Reading the edits to a minibinder against a DMP19 domain protein

The target is the DNA mimic protein DMP19 C-terminal domain-containing protein from Flavobacteriia.

Target sequence: MKNTAQILQLTDEIEIIEAIGSHVWNKKQESDNLTEAETTFVLIDIFEGAMNEGGFYYFFNGETGSFAREILEAYKNIEAPKTANIIAKAIGLFGINNYFDETGKRQNAINKLDEKALSGWEDLDELFFNDEQEEDIVALIVAYIKKNQTQFDY

Starting binder sequence: SAVDPVFPFYEYNKDRLPFELLYLSLKWRFKRLMKELKAAGISKEEQKEVRELMKEIMRLARKHYEEALQ

Structure prediction before any mutation:
């Protein structure tokens, strides 16, 4: 695998993300000692995967929903406050005091939600995937990696 | 660490590294593909269709990986 200096010389932003992500996921398998920046990266990577598999419904219905607050902060860390706000609105559709970190309780809460809440998640999925939100998450992650490159020391 | 979600974050997919590496490339390249298709002028309705196809590809990849582990 390329070291950090070699990775940051790549011109393709996606290749930078793939190379850094490979290092971080390998490190996560071998260790519980991710840096704050590596944790931010992995949290976003997890969320983007869940959104691609089934949007907010899939995200909240799976184990991934246990990290919703941390994921929201991760998007703020990479300077994506509009995306963080979309996530905050999606959490808000559970209603006051009805968001549970424990997956079984959260799944039960989802099963009791009305069609208005479920339709709200579909609308927020559209907003998340829509370029009109105009936060370029790929570019923001690459900028975050470069800004924090000493935390991605490979 | 300012962010330290000890459990379940550190346990999440720890045993599934090969899948996480495959998934890593698929989702970020799908994001670029969608951006390129939008720049080429696909409609909002076509964008929804593409997202459904990407979701199905991700679902099939996960299903295949999970079946191979059985």
């Amino acid at each position: 695998m390329k070291n950090t200096a070699q990775i940051l010389q790549l011109t393709d932003e996606i290749e930078i993300i793939e190379a850094i992500g490979s290092h971080v996921w390998n490190k996560k398998q071998e260790s519980d000692n991710l840096t704050e920046a590596e944790t931010t990266f992995v949290l976003i990577d997890i969320f983007e995967g869940a959104m691609n598999e089934g949007g907010f419904y899939y995200f909240f219905n799976g184990e991934t929903g246990s990290f919703a607050r941390e994921i929201l902060e991760a998007y703020k860390n990479i300077e994506a406050p509009k995306t963080a706000n979309i996530i905050a609105k999606a959490i808000g559709l559970f209603g006051i005091n009805n968001y549970f970190d424990e997956t079984g309780k959260r799944q039960n809460a989802i099963n009791k939600l009305d069609e208005k809440a479920l339709s709200g998640w579909e609308d927020l999925d559209e907003l998340f995937f829509n370029d009109e939100q105009e936060e370029d998450i790929v570019a923001l992650i690459v900028a975050y990696i470069k800004k924090n490159q000493t935390q991605f020391d490979y | 660490s300012a962010v330290d979600p000890v459990f379940p974050f550190y346990e999440y997919n720890k045993d599934r590294l090969p899948f996480e590496l495959l998934y890593l490339s698929l989702k970020w390249r799908f994001k670029r593909l969608m951006k390129e298709l939008k720049a080429a002028g696909i409609s909002k309705e076509e964008q929804k269709e593409v997202r459904e196809l990407m979701k199905e590809i991700m679902r099939l990849a996960r299903k295949h990986y999970e079946e191979a582990l059985q």

Every structure and binding effect described here is a computed prediction, not a measurement.

Q: What happens to binding in the F9→V variant?

A: It likely stays put. Neither side chain holds a lasting contact with the target from this spot in the binder's helix 1. The pose shifts, trading some contacts for others, and the starting binder remains the parent sequence.

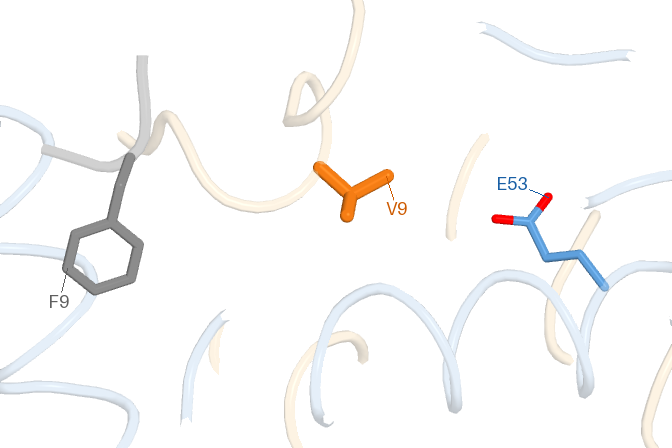
F9→V near target E53, with the old binder laid onto the new pose, the old side chain gray, the new one orange and the target blue. In every panel, a dashed line is a polar contact in that particular model; the description keeps to bonds found in a majority of the models.

Q: Does predicted binding rise after P5→N?

A: No, it stays flat. Proline and asparagine both lack a steady target partner at this helix 1 position. Although the binder settles differently, the edit is not kept.

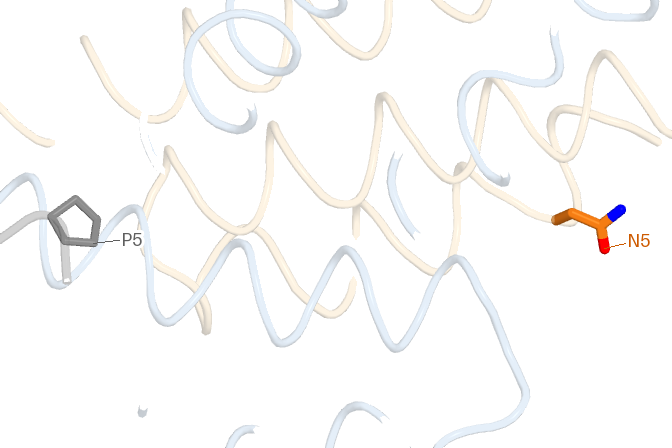
P5→N, with the old binder laid onto the new pose and no target residue close enough to draw.

Q: Is the Y10→L variant a stronger or weaker binder than the parent sequence?

A: Neither, it is predicted to be about on par. In a shifted pose, this helix 1 leucine rests against target W25 and I46, where tyrosine had no regular contact. Extra hydrophobic contact need not bring a gain, and Y10 stays.

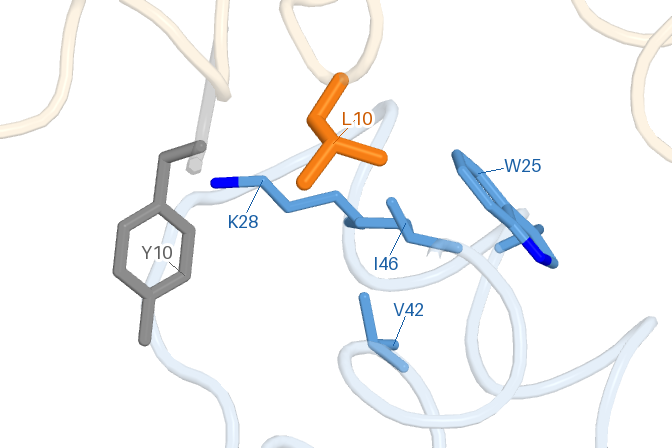
Y10→L near target W25, K28, V42 and I46, with the old binder laid onto the new pose.

Q: What happens to binding in the K27→T/M54→Q variant?

A: It likely goes up. In helix 2, binder K27 formed a salt bridge with target D45. The shorter threonine gives that up, fits against target E48 and G49, and hydrogen-bonds through its backbone to target N52. In helix 3, binder Q54 just grazes N52, where methionine had no steady contact. The pose also shifts, so a closer fit is plausible, but this step cannot divide the credit. Both edits are carried forward.

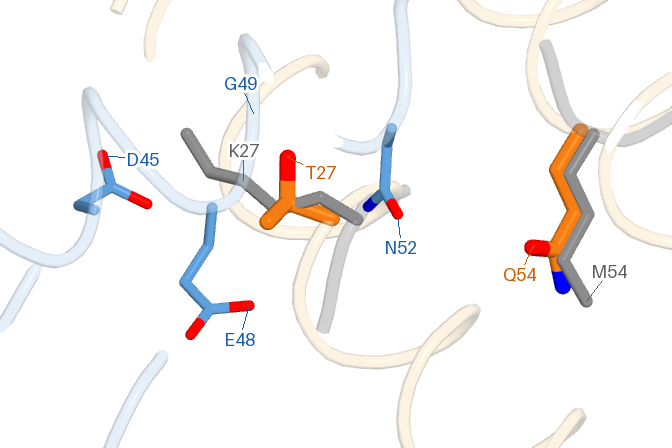
K27→T/M54→Q with target D45, E48, G49 and N52.

Q: Does predicted binding rise after V50→A?

A: Yes, it rises. Neither residue engages the target from this helix 3 position, though binder M58 now reaches target G49. The smaller side chain may let the helices settle better, an indirect effect the contacts cannot confirm. A50 joins the parent sequence.

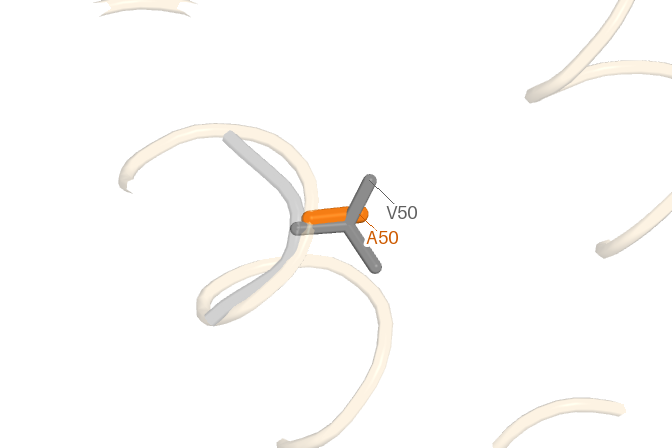
V50→A, with no target residue close enough to draw.

Q: Is the T27→K/Q54→M variant a stronger or weaker binder than the parent sequence?

A: Weaker, by prediction. Lysine regains its salt bridge with target D45, while methionine lies against target N52 without the hydrogen bond that glutamine makes in the parent sequence. The pose moves, and binder Y23 loses its hydrogen bonds to target G49 and E53. The restored charge pair apparently cannot make up for the altered fit, so T27 and Q54 stay.

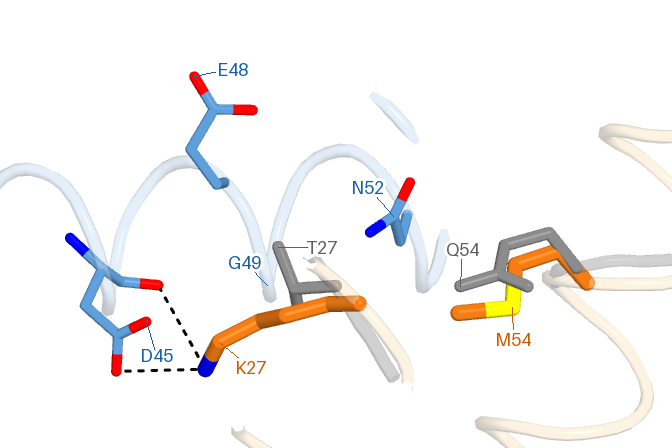
T27→K/Q54→M with target D45, E48, G49 and N52.

Q: What happens to binding in the F30→D/R59→T variant?

A: It likely goes down. Binder R59 in helix 3 lay against target E53 and hydrogen-bonded to its backbone, whereas threonine hardly reaches it. Position 30 in helix 2 only brushes target N52 either way, but aspartate may disturb the binder's own packing and adds negative charge near an acidic surface. Either edit could be responsible, and neither is kept.

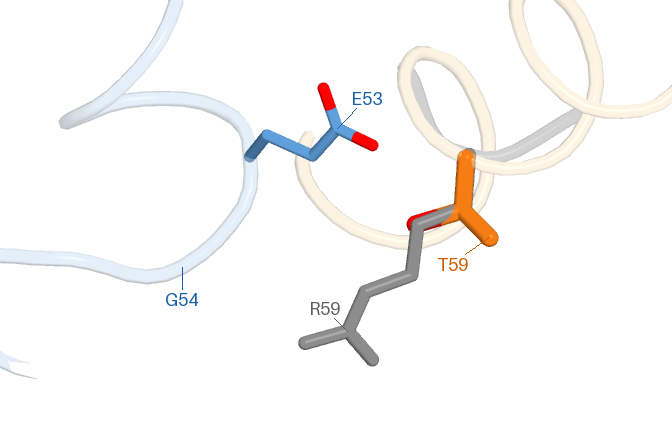
R59→T with target E53 and G54.

Q: Does predicted binding rise after W28→N?

A: No, it falls sharply. From helix 2, tryptophan nestles among target I17, I44, E48, I137, V138 and I141 and hydrogen-bonds to D45. The small, polar asparagine retains only V138, and the pose shifts. Filling this largely hydrophobic pocket appears central to the interface, so W28 stays.

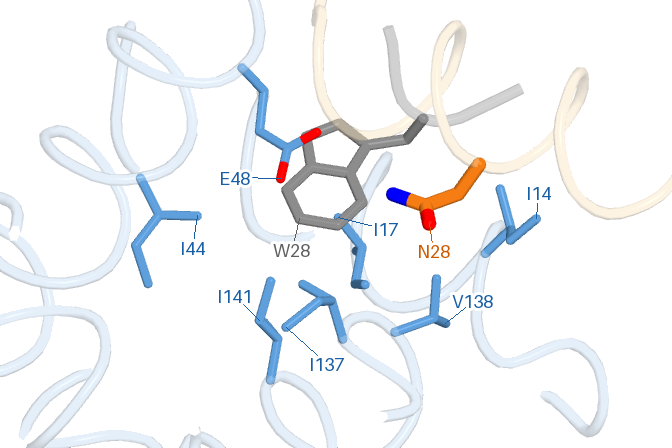
W28→N with target I14, I17, I44, E48, I137, V138 and I141.

Q: Is the N13→Y/K55→E variant a stronger or weaker binder than the parent sequence?

A: Neither, the two are modelled as about equal. Position 13 in helix 1 has no steady partner before or after. In helix 3, glutamate lies against target E53 and G54 as lysine did, suggesting that this contact does not depend on positive charge. Binder R59 loses its hydrogen bond to the target backbone without evident cost. Neither edit is adopted.

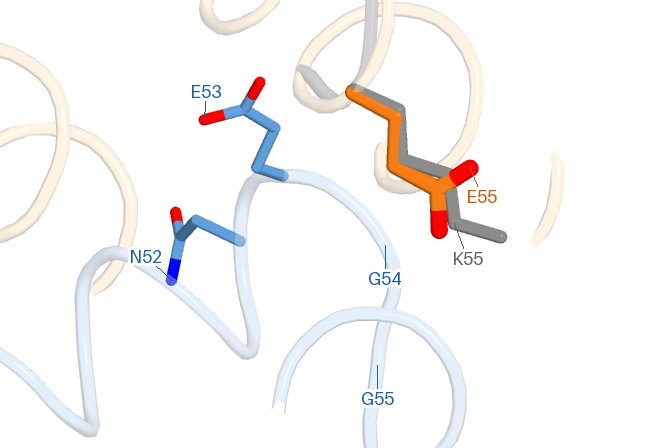
K55→E with target N52, E53, G54 and G55.

Q: What happens to binding in the M58→L variant?

A: It likely stays put. Leucine in helix 3 preserves methionine's contacts with target N52 and E53 but not G49. Binder R62 also stops packing against target E53 and loses its hydrogen bond to target Y58. Either hydrophobic side chain seems adequate, and M58 remains.

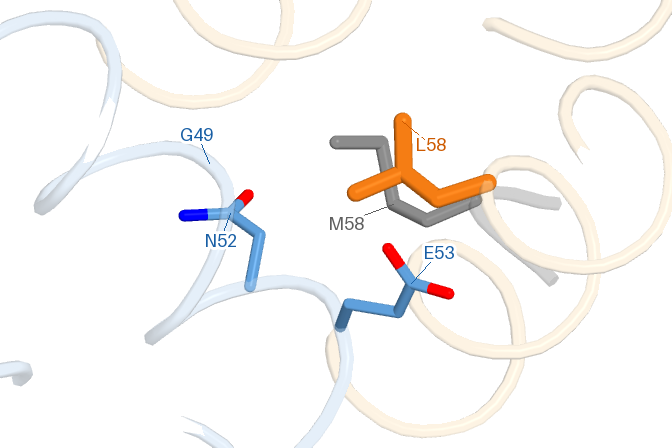
M58→L with target G49, N52 and E53.

Q: Does predicted binding rise after Y23→Q?

A: No, it stays flat. The helix 2 tyrosine covers target G49 and E53, hydrogen-bonding to the G49 backbone and to E53, while glutamine only skims E53. Those contacts seem more dispensable than they look. The parent sequence keeps Y23.

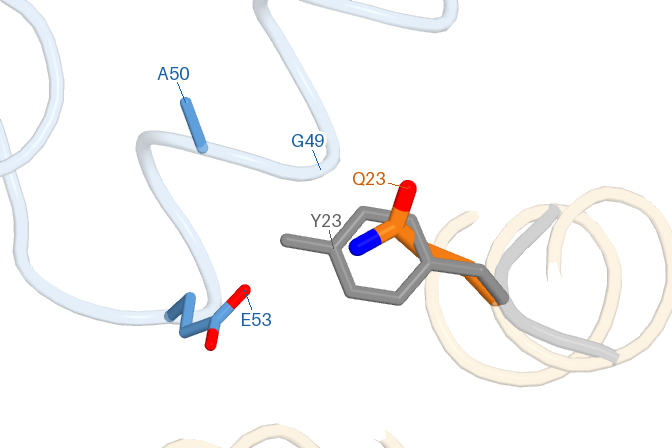
Y23→Q with target G49, A50 and E53.

Q: Is the R62→K variant a stronger or weaker binder than the parent sequence?

A: It is predicted to be weaker. Lysine in helix 3 keeps the salt bridge with target E53 and the hydrogen bond to target Y58, but neither it nor binder R59 now packs against E53. Arginine's broad, flat end may fit better, although similar contacts were lost harmlessly in earlier steps, so the explanation is incomplete. R62 stays.

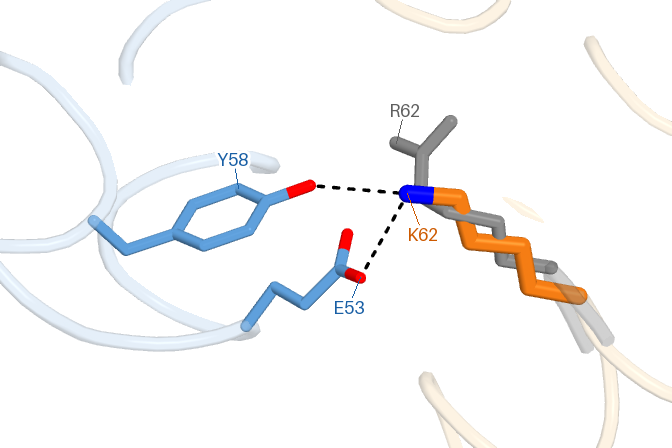
R62→K with target E53 and Y58.

Q: What happens to binding in the E20→L/K31→L variant?

A: It likely goes down. Both edits are in helix 2, and position 20 leans on target W25 with either side chain. Binder K31 paired with target E48 and laid its long stem along I137 and V138, whereas leucine touches only V138. That loss is the more obvious suspect, but the edits are not tested separately. Both are dropped.

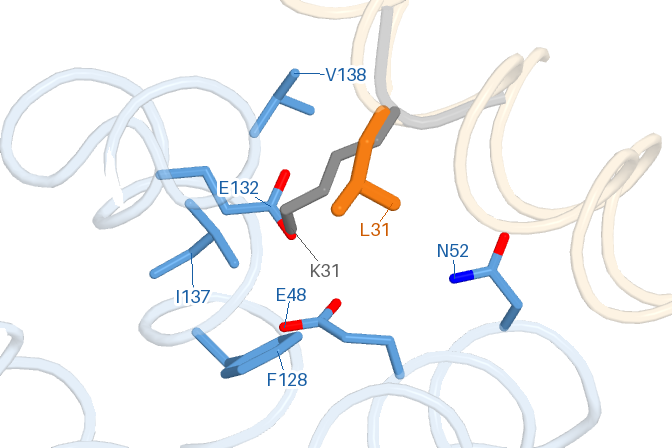
K31→L with target E48, N52, F128, E132, I137 and V138.

Q: Does predicted binding rise after L24→E?

A: No, it falls. Leucine in helix 2 sits among target I17, E18, G21, F41 and D45. Glutamate keeps only G21 and D45 and puts its negative charge beside that of D45. Repulsion and poorer packing probably both contribute, and L24 stays.

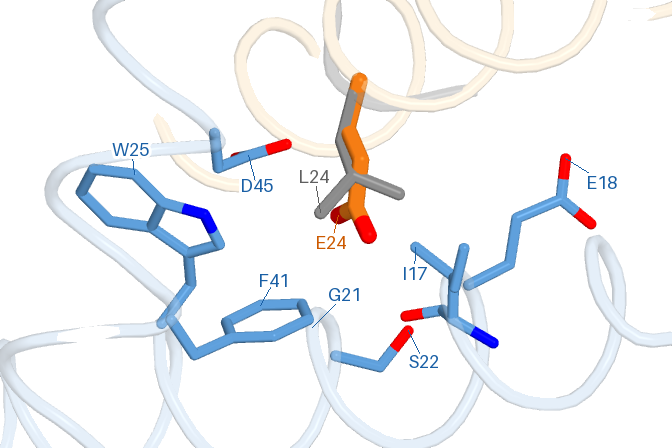
L24→E with target I17, E18, G21, S22, W25, F41 and D45.

Q: Is the K38→E/R62→Y variant a stronger or weaker binder than the parent sequence?

A: Far weaker, by prediction. Binder K38 in helix 2 hydrogen-bonded to the backbone of target F129, while glutamate instead brings a like charge close to target D131. Tyrosine at 62 loses arginine's hold on target E53 and Y58, and binder Q54 parts from target N52. Removing positive charge at both sites plausibly suits this acidic target poorly, though each edit's share is unknown. Neither is kept.

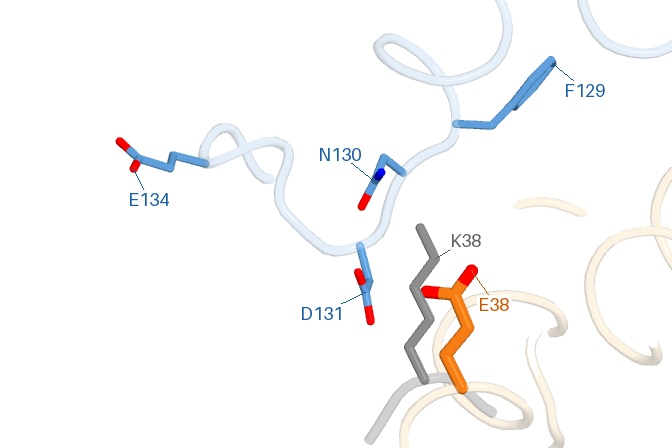
K38→E with target F129, N130, D131 and E134.

Q: What happens to binding in the Y23→P variant?

A: It likely goes down steeply. Proline makes no lasting target contact, and binder M58 and R59 lose their contacts with target G49 and E53, respectively. Since glutamine was tolerated here, losing the tyrosine ring is unlikely to be the whole cause. Proline lacks a backbone amide hydrogen and probably distorts helix 2. Y23 stays.

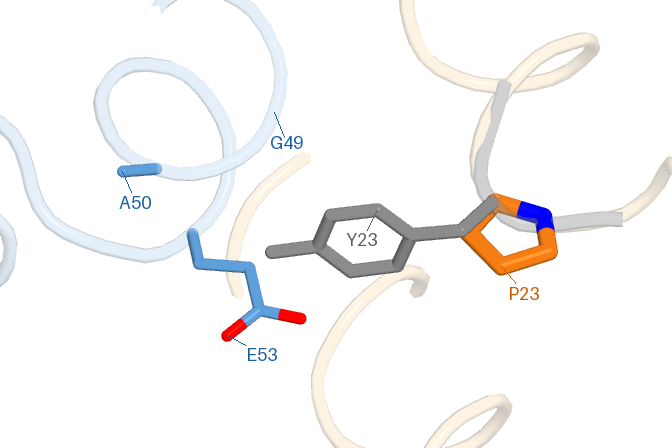
Y23→P with target G49, A50 and E53.

Q: Does predicted binding rise after P8→D/R29→K?

A: Yes, it rises. Position 8 in helix 1 has no steady target partner in either form, and lysine at 29 in helix 2 keeps arginine's salt bridge with target E18. Elsewhere, binder K31 loses its packing against target E48. The contacts do not explain the gain or show which edit supplies it. Both enter the parent sequence.

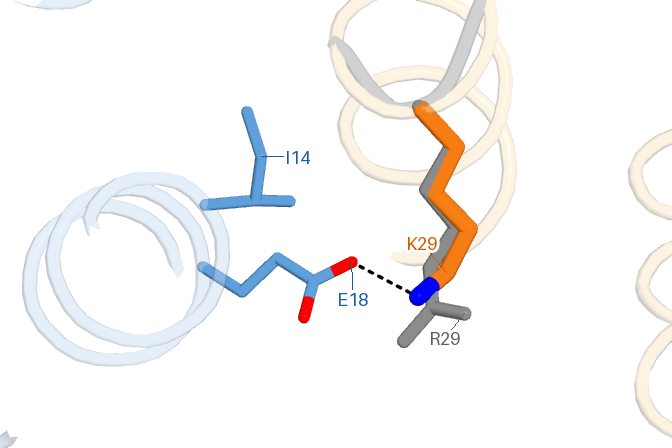
R29→K with target I14 and E18.

Q: Is the T27→K variant a stronger or weaker binder than the parent sequence?

A: It is expected to be weaker. Lysine keeps the contacts with target E48 and G49 and adds a salt bridge with D45. However, binder E20 comes away from target W25, and binder L24 from target F41 and D45. With Q54 unchanged, this step isolates position 27 and suggests that the long side chain spoils its neighbors' fit. T27 stays.

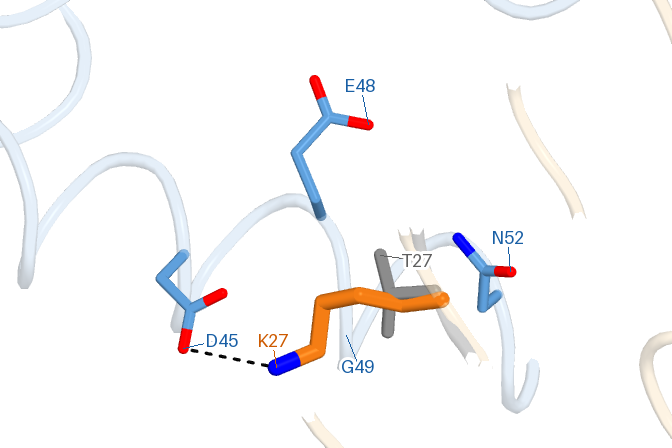
T27→K with target D45, E48, G49 and N52.

The best design overall carries P8→D/K27→T/R29→K/V50→A/M54→Q. It is predicted to bind far better than the start, and its interface is modelled with confidence.

Final binder sequence: SAVDPVFDFYEYNKDRLPFELLYLSLTWKFKRLMKELKAAGISKEEQKEARELQKEIMRLARKHYEEALQ

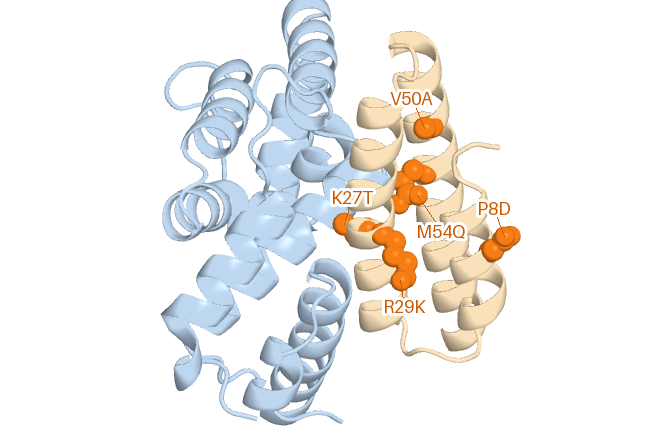
The whole final complex, with the target pale blue, the binder pale orange and the side chains that differ from the start as orange spheres.

The predictions favor an interface carried by binder helix 2 and supported by helix 3. At its center, they favor a large aromatic, W28, in the target's isoleucine-rich pocket, a hydrophobic L24 against target G21 and F41, and a compact T27 over target E48 and G49. Around that center, they favor positive side chains facing the target's acids: binder K29 with E18, K31 with E48, K38 with D131 and R62 with E53. Of these, only position 62 is tested alone, and there arginine is preferred to lysine. The small A50 also helps, apparently indirectly.

The predictions tolerate glutamine at binder position 23 and leucine at 58. They disfavor a small polar residue at 28, an acid at 24, proline at 23, and the joint loss of positive charge at 38 and 62. They also disfavor lysine at 27, where an added salt bridge seems to cost more in fit than it returns.